Mutating a minibinder against a phosphatidylinositol kinase

The target was a phosphatidylinositol kinase from the Bacteroidota/Chlorobiota group, or possibly one domain of it: MRQGKVFNNQIYVGLITQLDDGSFKFEYDDVYFTSENYSAISLTLPKNTRVYFSPVLFPFFFNMLSEGRNKLAQSRILKIDENDHFTFLIKTASTESIGAIRVEEV

The starting design was a 78-residue minibinder: QEYSYSELREIIIESLKDLEKELAKGKNPEEVRRLLRNFKKEIRYYRRQIRKGKKVSDYFSEEFAREAEEIAERILNQ

The site lay mainly along target residues Ser42 to Asn63. A loop offered the hydroxyls of Ser42 and Thr44 beside nonpolar Leu43 and Pro46, and the chain continued through a short strand, Tyr52 to Ser54, toward a helix bearing Pro59, Phe60 and Phe62. The binder met this surface with two helices and nearby loops.

All structures and outcomes here were computed, and none was checked by experiment. Each step applied one or more mutations to the running best binder, initially the starting design.

The first step was Phe39Trp + Tyr45Met + Tyr46Ala, all in the binder's second helix. Phe39 had rested on target Leu43 and Thr44, and Tyr46 on target Pro59. Tyr45 had lain against target Val56, Pro59 and Phe62 while hydrogen bonding to the backbone of Leu57. Predicted affinity fell sharply relative to the running best. The variant had no reliable placement, perhaps because tyrosine packing was lost, though the effects could not be separated.

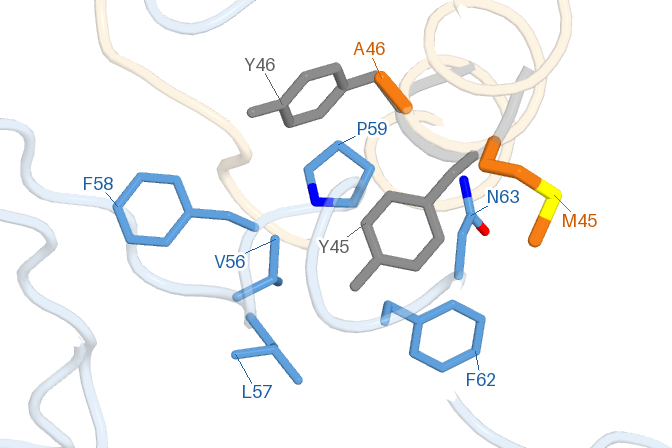
Tyr45Met + Tyr46Ala overlaid on the earlier pose near target Leu57, Pro59 and Phe62, with old side chains gray, new ones orange and target residues blue. Here and below, any dashes link polar atoms that lie close in one sampled model; a bond that most other predictions lack is treated as absent in the text.

Next came Ile12Asp + Tyr45Met + Phe60Thr. Ile12, in the first helix, had grazed target Leu43, Thr44 and Pro46, Tyr45 had covered the patch around target Pro59, and the binder's loop residue Phe60 had leaned on target Thr44. The modeled complex was greatly destabilized. No clear binding geometry emerged, and exchanging nonpolar or aromatic groups for smaller, often polar ones may have stripped away useful packing.

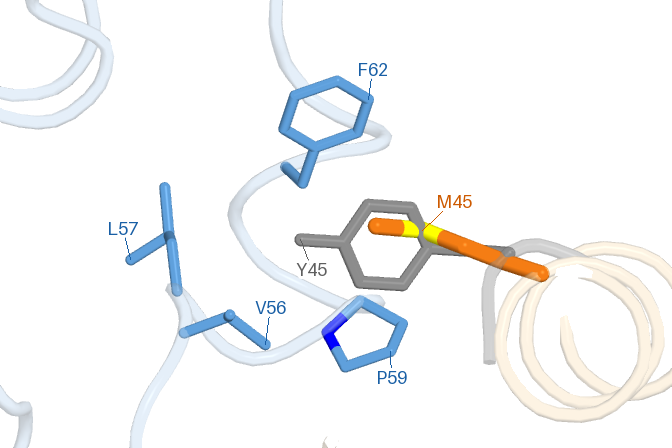
Tyr45Met beside target Val56, Leu57, Pro59 and Phe62.

Leu8Met + Phe39Trp + Glu42Leu involved both helices. Leu8 had lightly touched the target around Pro46 and Tyr52, and Phe39 had sat on target Leu43 and Thr44. Glu42 had hydrogen bonded to target Ser42 and Thr44 and pressed against target Pro59 and Phe60. Computed binding came out far weaker than for the running best. The binder could not be placed with confidence, possibly because leucine cannot accept the glutamate's hydrogen bonds.

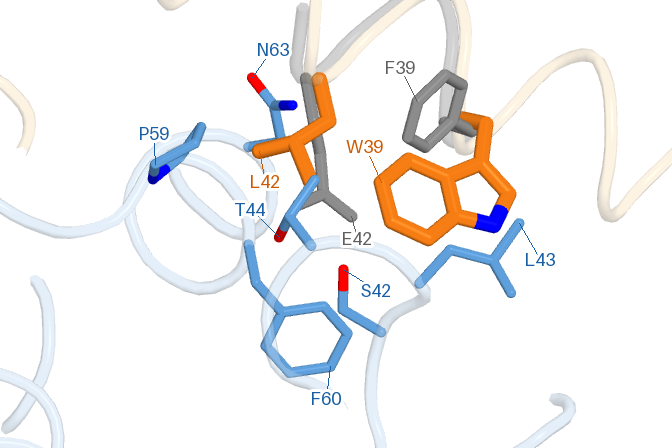
Glu42Leu + Phe39Trp overlaid on the earlier pose near target Ser42, Leu43 and Thr44.

Tyr5Asn changed a first-helix residue with no consistent target contact. The prediction was that the binder might well bind more avidly, and this variant became the running best. Asn5 made no consistent contact either, so the contacts did not explain the gain.

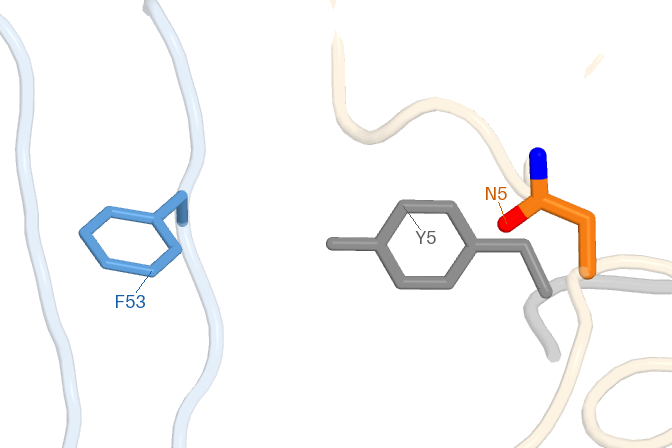
Tyr5Asn shown with target Phe53.

In Tyr3Arg + Phe39Ile + Phe60Met, the binder's loop residue Tyr3 had touched target Asn48, while its Phe39 and Phe60 had shared target Thr44, with Phe39 also reaching Leu43. The combination made for an essentially unchanged binder in the prediction and was not kept. Ile39 and Met60 preserved the old packing, suggesting that neither position required a ring. Arg3 let go of target Asn48 and Ile12 of target Pro46, perhaps offset by Leu8 settling on target Pro46 and Tyr52, and Ser15 on target Leu43.

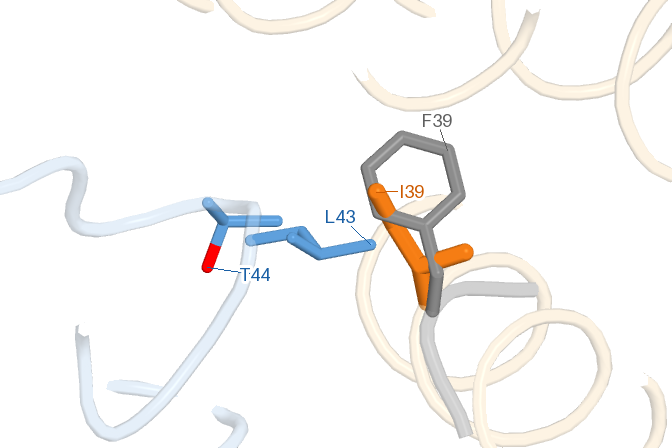
Phe39Ile beside target Leu43 and Thr44.

Ser57Thr altered a binder loop residue that had skimmed target Phe53, Ser54, Pro55 and Phe58. Predicted affinity was roughly maintained, and the running best stayed. Thr57 rested against target Ser54, but its extra methyl group apparently added little.

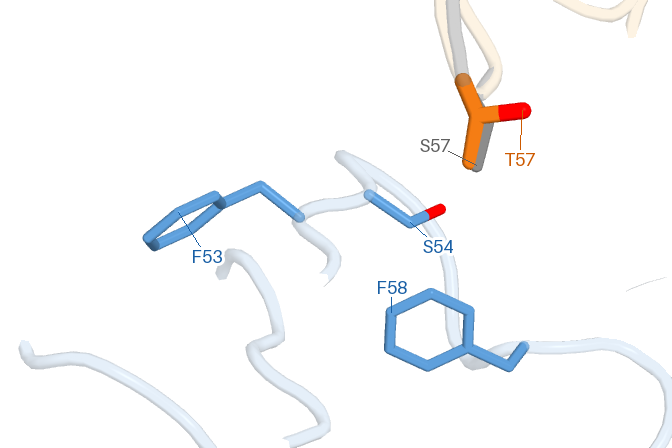
Ser57Thr beside target Phe53, Ser54 and Phe58.

Glu42Lys reversed the charge of the residue that had hydrogen bonded to target Ser42 and Thr44. When it was modeled, the complex was severely destabilized, leaving no dependable pose. Here the loss traced to a single position. A carboxylate can accept hydrogen bonds from hydroxyls and backbone amides, whereas the longer, positive lysine side chain only donates them, which probably made it a poor match for this loop.

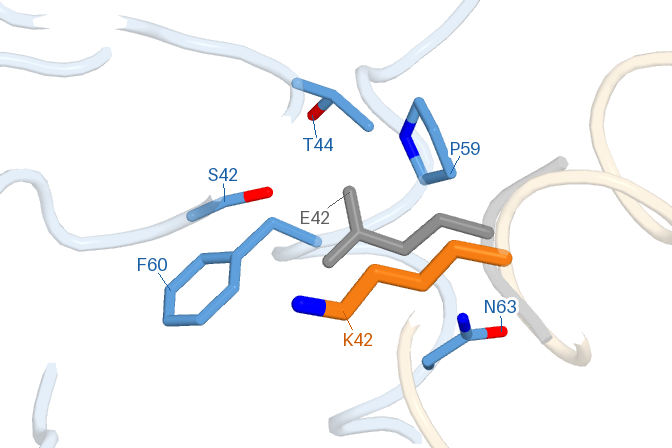
Glu42Lys overlaid on the earlier pose near target Ser42, Thr44, Pro59 and Phe60.

The next step was Ile11Val + Ile43Leu + Phe60Met. Ile11, in the first helix, had lain on target Pro46 and Asn48. The binder's Ile43, in the second, had brushed target Thr44, which its Phe60 met more fully. Predicted binding came out stronger than for the running best, and all three mutations were carried forward with Tyr5Asn. The new residues kept the same partners, and binder Tyr3 gained a hydrogen bond to target Asn48. Reshaping these nonpolar side chains may have improved the fit, but no one mutation could be credited.

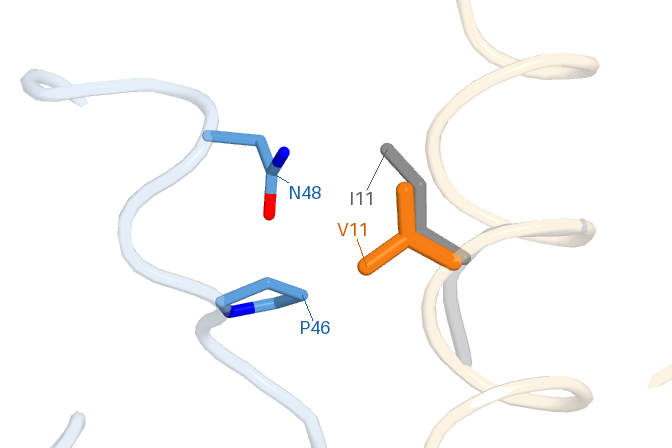
Ile11Val beside target Pro46 and Asn48.

Ile12Leu moved the branch point of a first-helix side chain that sat on target Pro46 in the running best. The binder was predicted to bind far less avidly. Leu12 left the proline and only grazed target Leu43. Binder Leu19 lost target Leu43, Lys55 lost target Pro55, and Ser57 lost its hydrogen bond to the target's Phe53 backbone. In exchange, Tyr46 reached target Thr44, and the binder's Val56 backbone bonded to target Ser54. The isoleucine's shape may have helped seat distant parts of the interface.

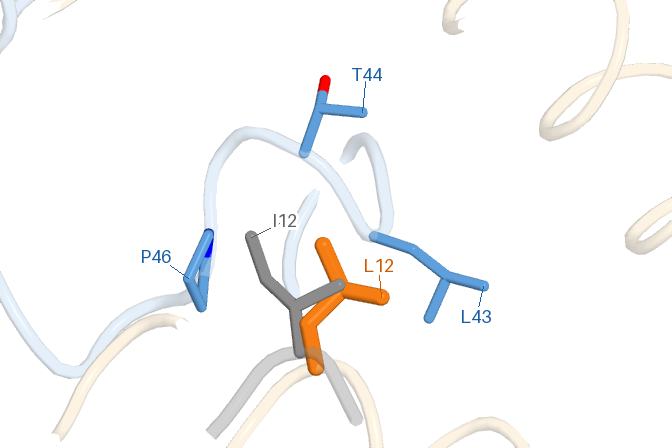
Ile12Leu beside target Leu43, Thr44 and Pro46.

Lys55Trp replaced a loop residue that had leaned on target Pro55. It made for a worse predicted binder. Trp55 still met the proline and Tyr46 gained target Thr44, but Ser57 lost its bond to target Phe53. Aromatic rings often stack well on proline, yet this bulky one may have disturbed the binder's loop.

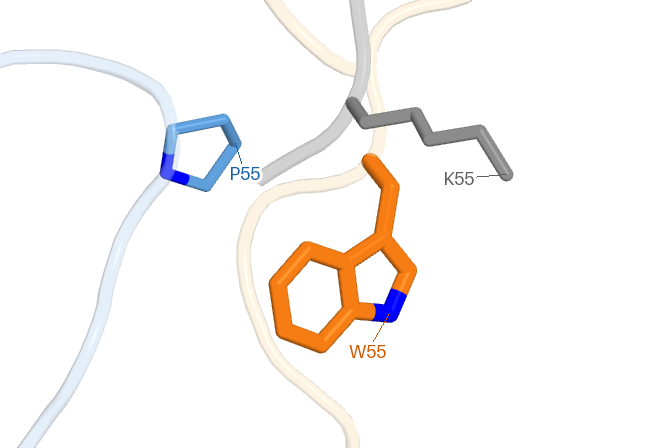
Lys55Trp beside target Pro55.

Tyr3His + Phe39Thr + Glu42Lys followed. Tyr3 had hydrogen bonded to target Asn48, Phe39 had covered target Leu43 and Thr44, and Glu42 had bonded to target Ser42 and Thr44. Computed affinity dropped steeply from the running best. No trustworthy pose remained, and Glu42Lys, damaging by itself earlier, was probably enough to account for that.

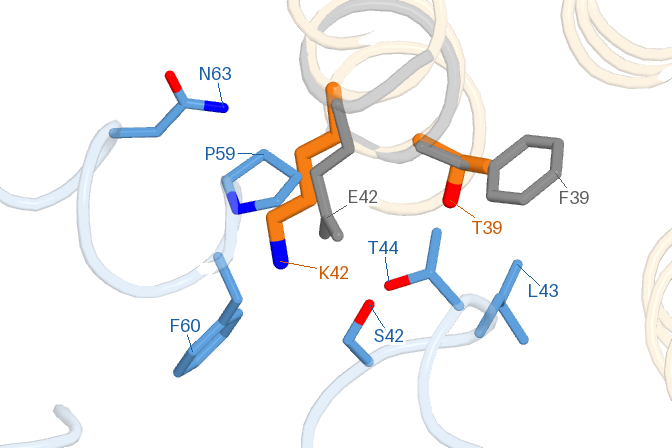
Glu42Lys + Phe39Thr overlaid on the earlier pose near target Ser42, Leu43 and Thr44.

Phe39Ala + Glu42Ala + Tyr45Asn shortened second-helix side chains that together had spanned the target from Ser42, Leu43 and Thr44 to Leu57, Pro59 and Phe62. The modeled complex was strongly destabilized. Its arrangement became uncertain, plausibly because the smaller residues gave up packing and hydrogen bonds at once.

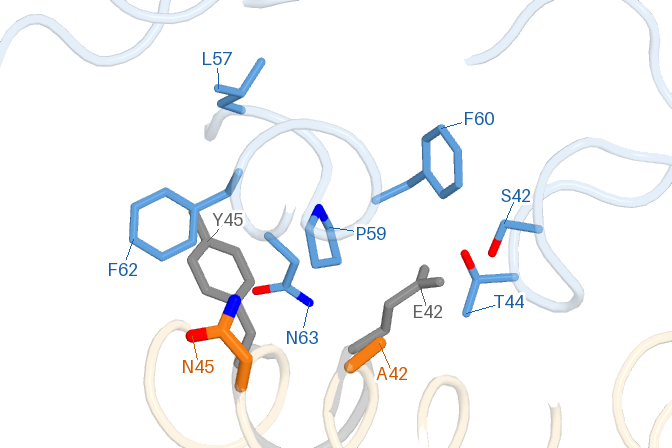
Glu42Ala + Tyr45Asn overlaid on the earlier pose near target Ser42, Thr44, Leu57 and Pro59.

Phe39Tyr + Glu42Gln + Tyr45Asn changed the same residues, facing the same target loop and helix. Predicted binding came out much weaker than for the running best, again without a settled pose. Glutamine keeps the glutamate's shape without its charge, so the charge might have mattered, but losing the Tyr45 ring or adding a hydroxyl at position 39 could also have been responsible.

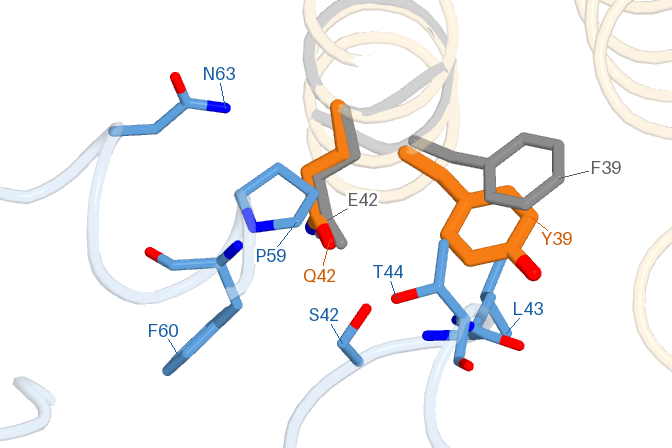
Glu42Gln + Phe39Tyr overlaid on the earlier pose near target Ser42, Leu43 and Thr44.

Ser57Ala removed the loop hydroxyl that had bonded to the backbone of target Phe53. The variant was expected to bind much as before, and serine was retained. Ala57 only skimmed target Phe53, Ser54 and Pro55. The hydrogen bond therefore seemed dispensable, and its loss alone was unlikely to explain the results for Ile12Leu or Lys55Trp.

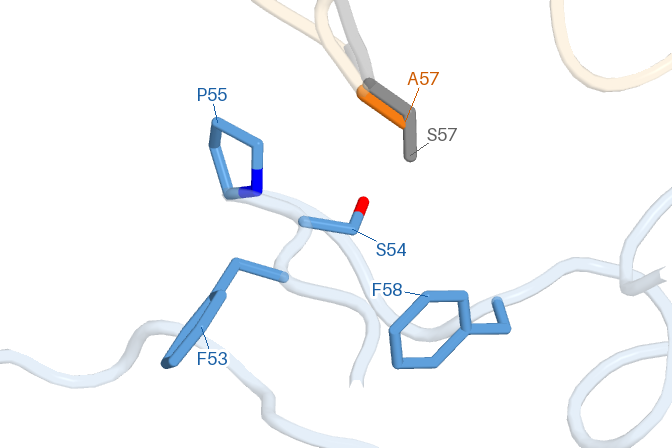
Ser57Ala beside target Phe53, Ser54 and Pro55.

Lys27Glu reversed a charge at a binder loop position with no lasting target contact. It made for a practically unchanged predicted binder and was set aside. Glu27 also stayed clear of the target, presumably too distant for its charge to matter.

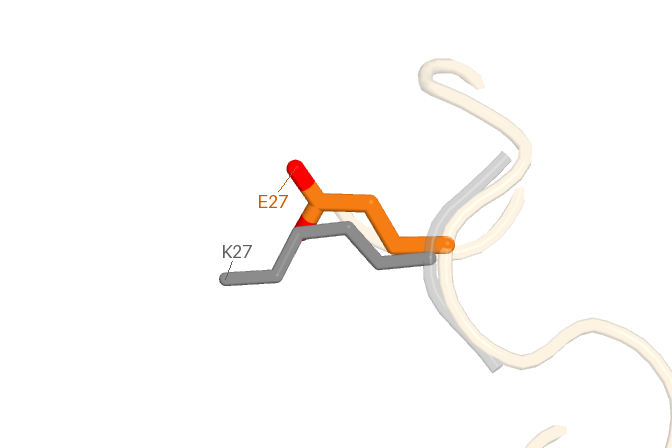
Lys27Glu, with no target residue close enough to draw.

Leu35Lys put a charge on the second helix where leucine had just reached target Leu43. Predicted affinity held about level, leaving the running best in place. Lys35 made the same glancing contact, and its charged tip could probably remain in water.

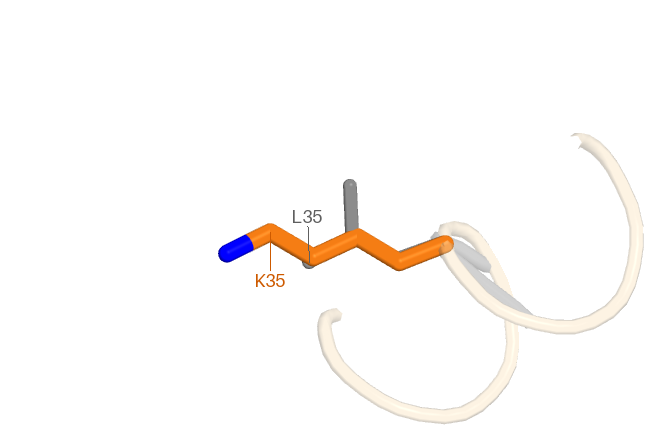
Leu35Lys, with no target residue near enough to show.

In Leu8Val + Ser15Leu + Glu42Val, the first-helix residues Leu8 and Ser15 had brushed the target near Pro46 and Leu43 respectively, while Glu42 had bonded to target Ser42 and Thr44. When these mutations were modeled, the complex was heavily destabilized. No convincing placement was found, as with every other replacement of Glu42, making that mutation the likeliest cause.

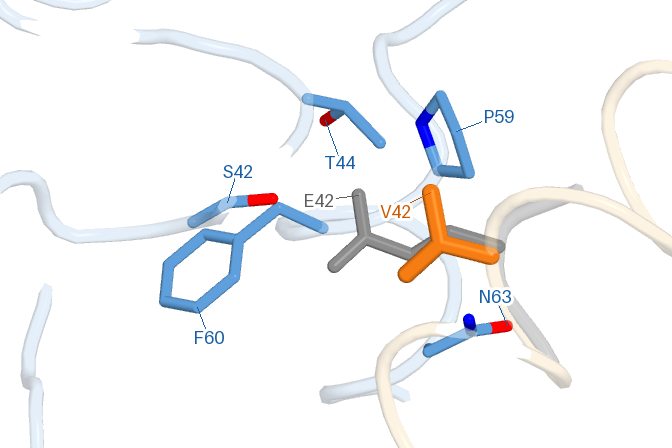
Glu42Val overlaid on the earlier pose near target Ser42, Thr44 and Pro59.

Gln1Asn shortened the binder's first residue, which had faintly touched target Thr49. Computed binding came out about equal to the running best, and the mutation was not adopted. Asn1 had no persistent partner, while binder Tyr46 picked up target Thr44. The chain's tip probably contributed little.

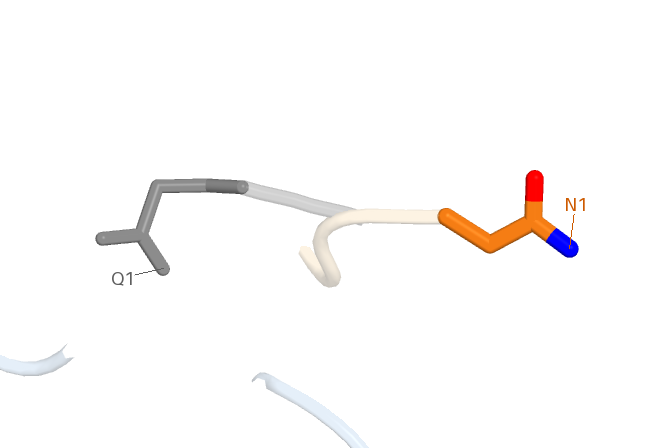
Gln1Asn, with the old binder overlaid on the new pose and no target residue close enough to draw.

The best design overall carried Tyr5Asn + Ile11Val + Ile43Leu + Phe60Met. It was predicted to bind better than the start, with a confidently modeled interface.

Its sequence was: QEYSNSELREVIIESLKDLEKELAKGKNPEEVRRLLRNFKKELRYYRRQIRKGKKVSDYMSEEFAREAEEIAERILNQ

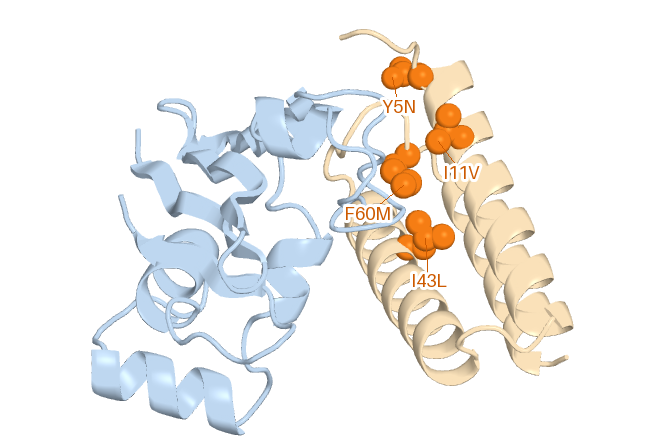
The whole final complex, with the target pale blue, the binder pale orange and side chains that differ from the start as orange spheres.

Taken together, the predictions favored a binder whose second helix presented Glu42 to target Ser42 and Thr44. Every variant lacking it fared far worse, although only lysine was tested alone. They also favored Tyr45, lying on target Pro59 and Phe62 and bonding to the Leu57 backbone, though it was only ever replaced alongside other residues. Binder positions 39 and 60 suited nonpolar side chains near target Thr44: phenylalanine or isoleucine at 39, and methionine or phenylalanine at 60. Binder Tyr59 bonded to the target's Thr44 backbone and Lys41 formed a salt bridge with target Glu67, but neither was varied.

Around target Pro46 and Asn48, the favored arrangement was valine or isoleucine at binder position 11 and isoleucine at 12, with Tyr3 alongside. Asparagine was preferred to tyrosine at 5 for no visible reason, and positions 1, 27, 35 and 57 tolerated the mutations tried. The predictions argued against replacing Glu42, stripping several second-helix contacts together, or placing leucine at 12 or tryptophan at 55.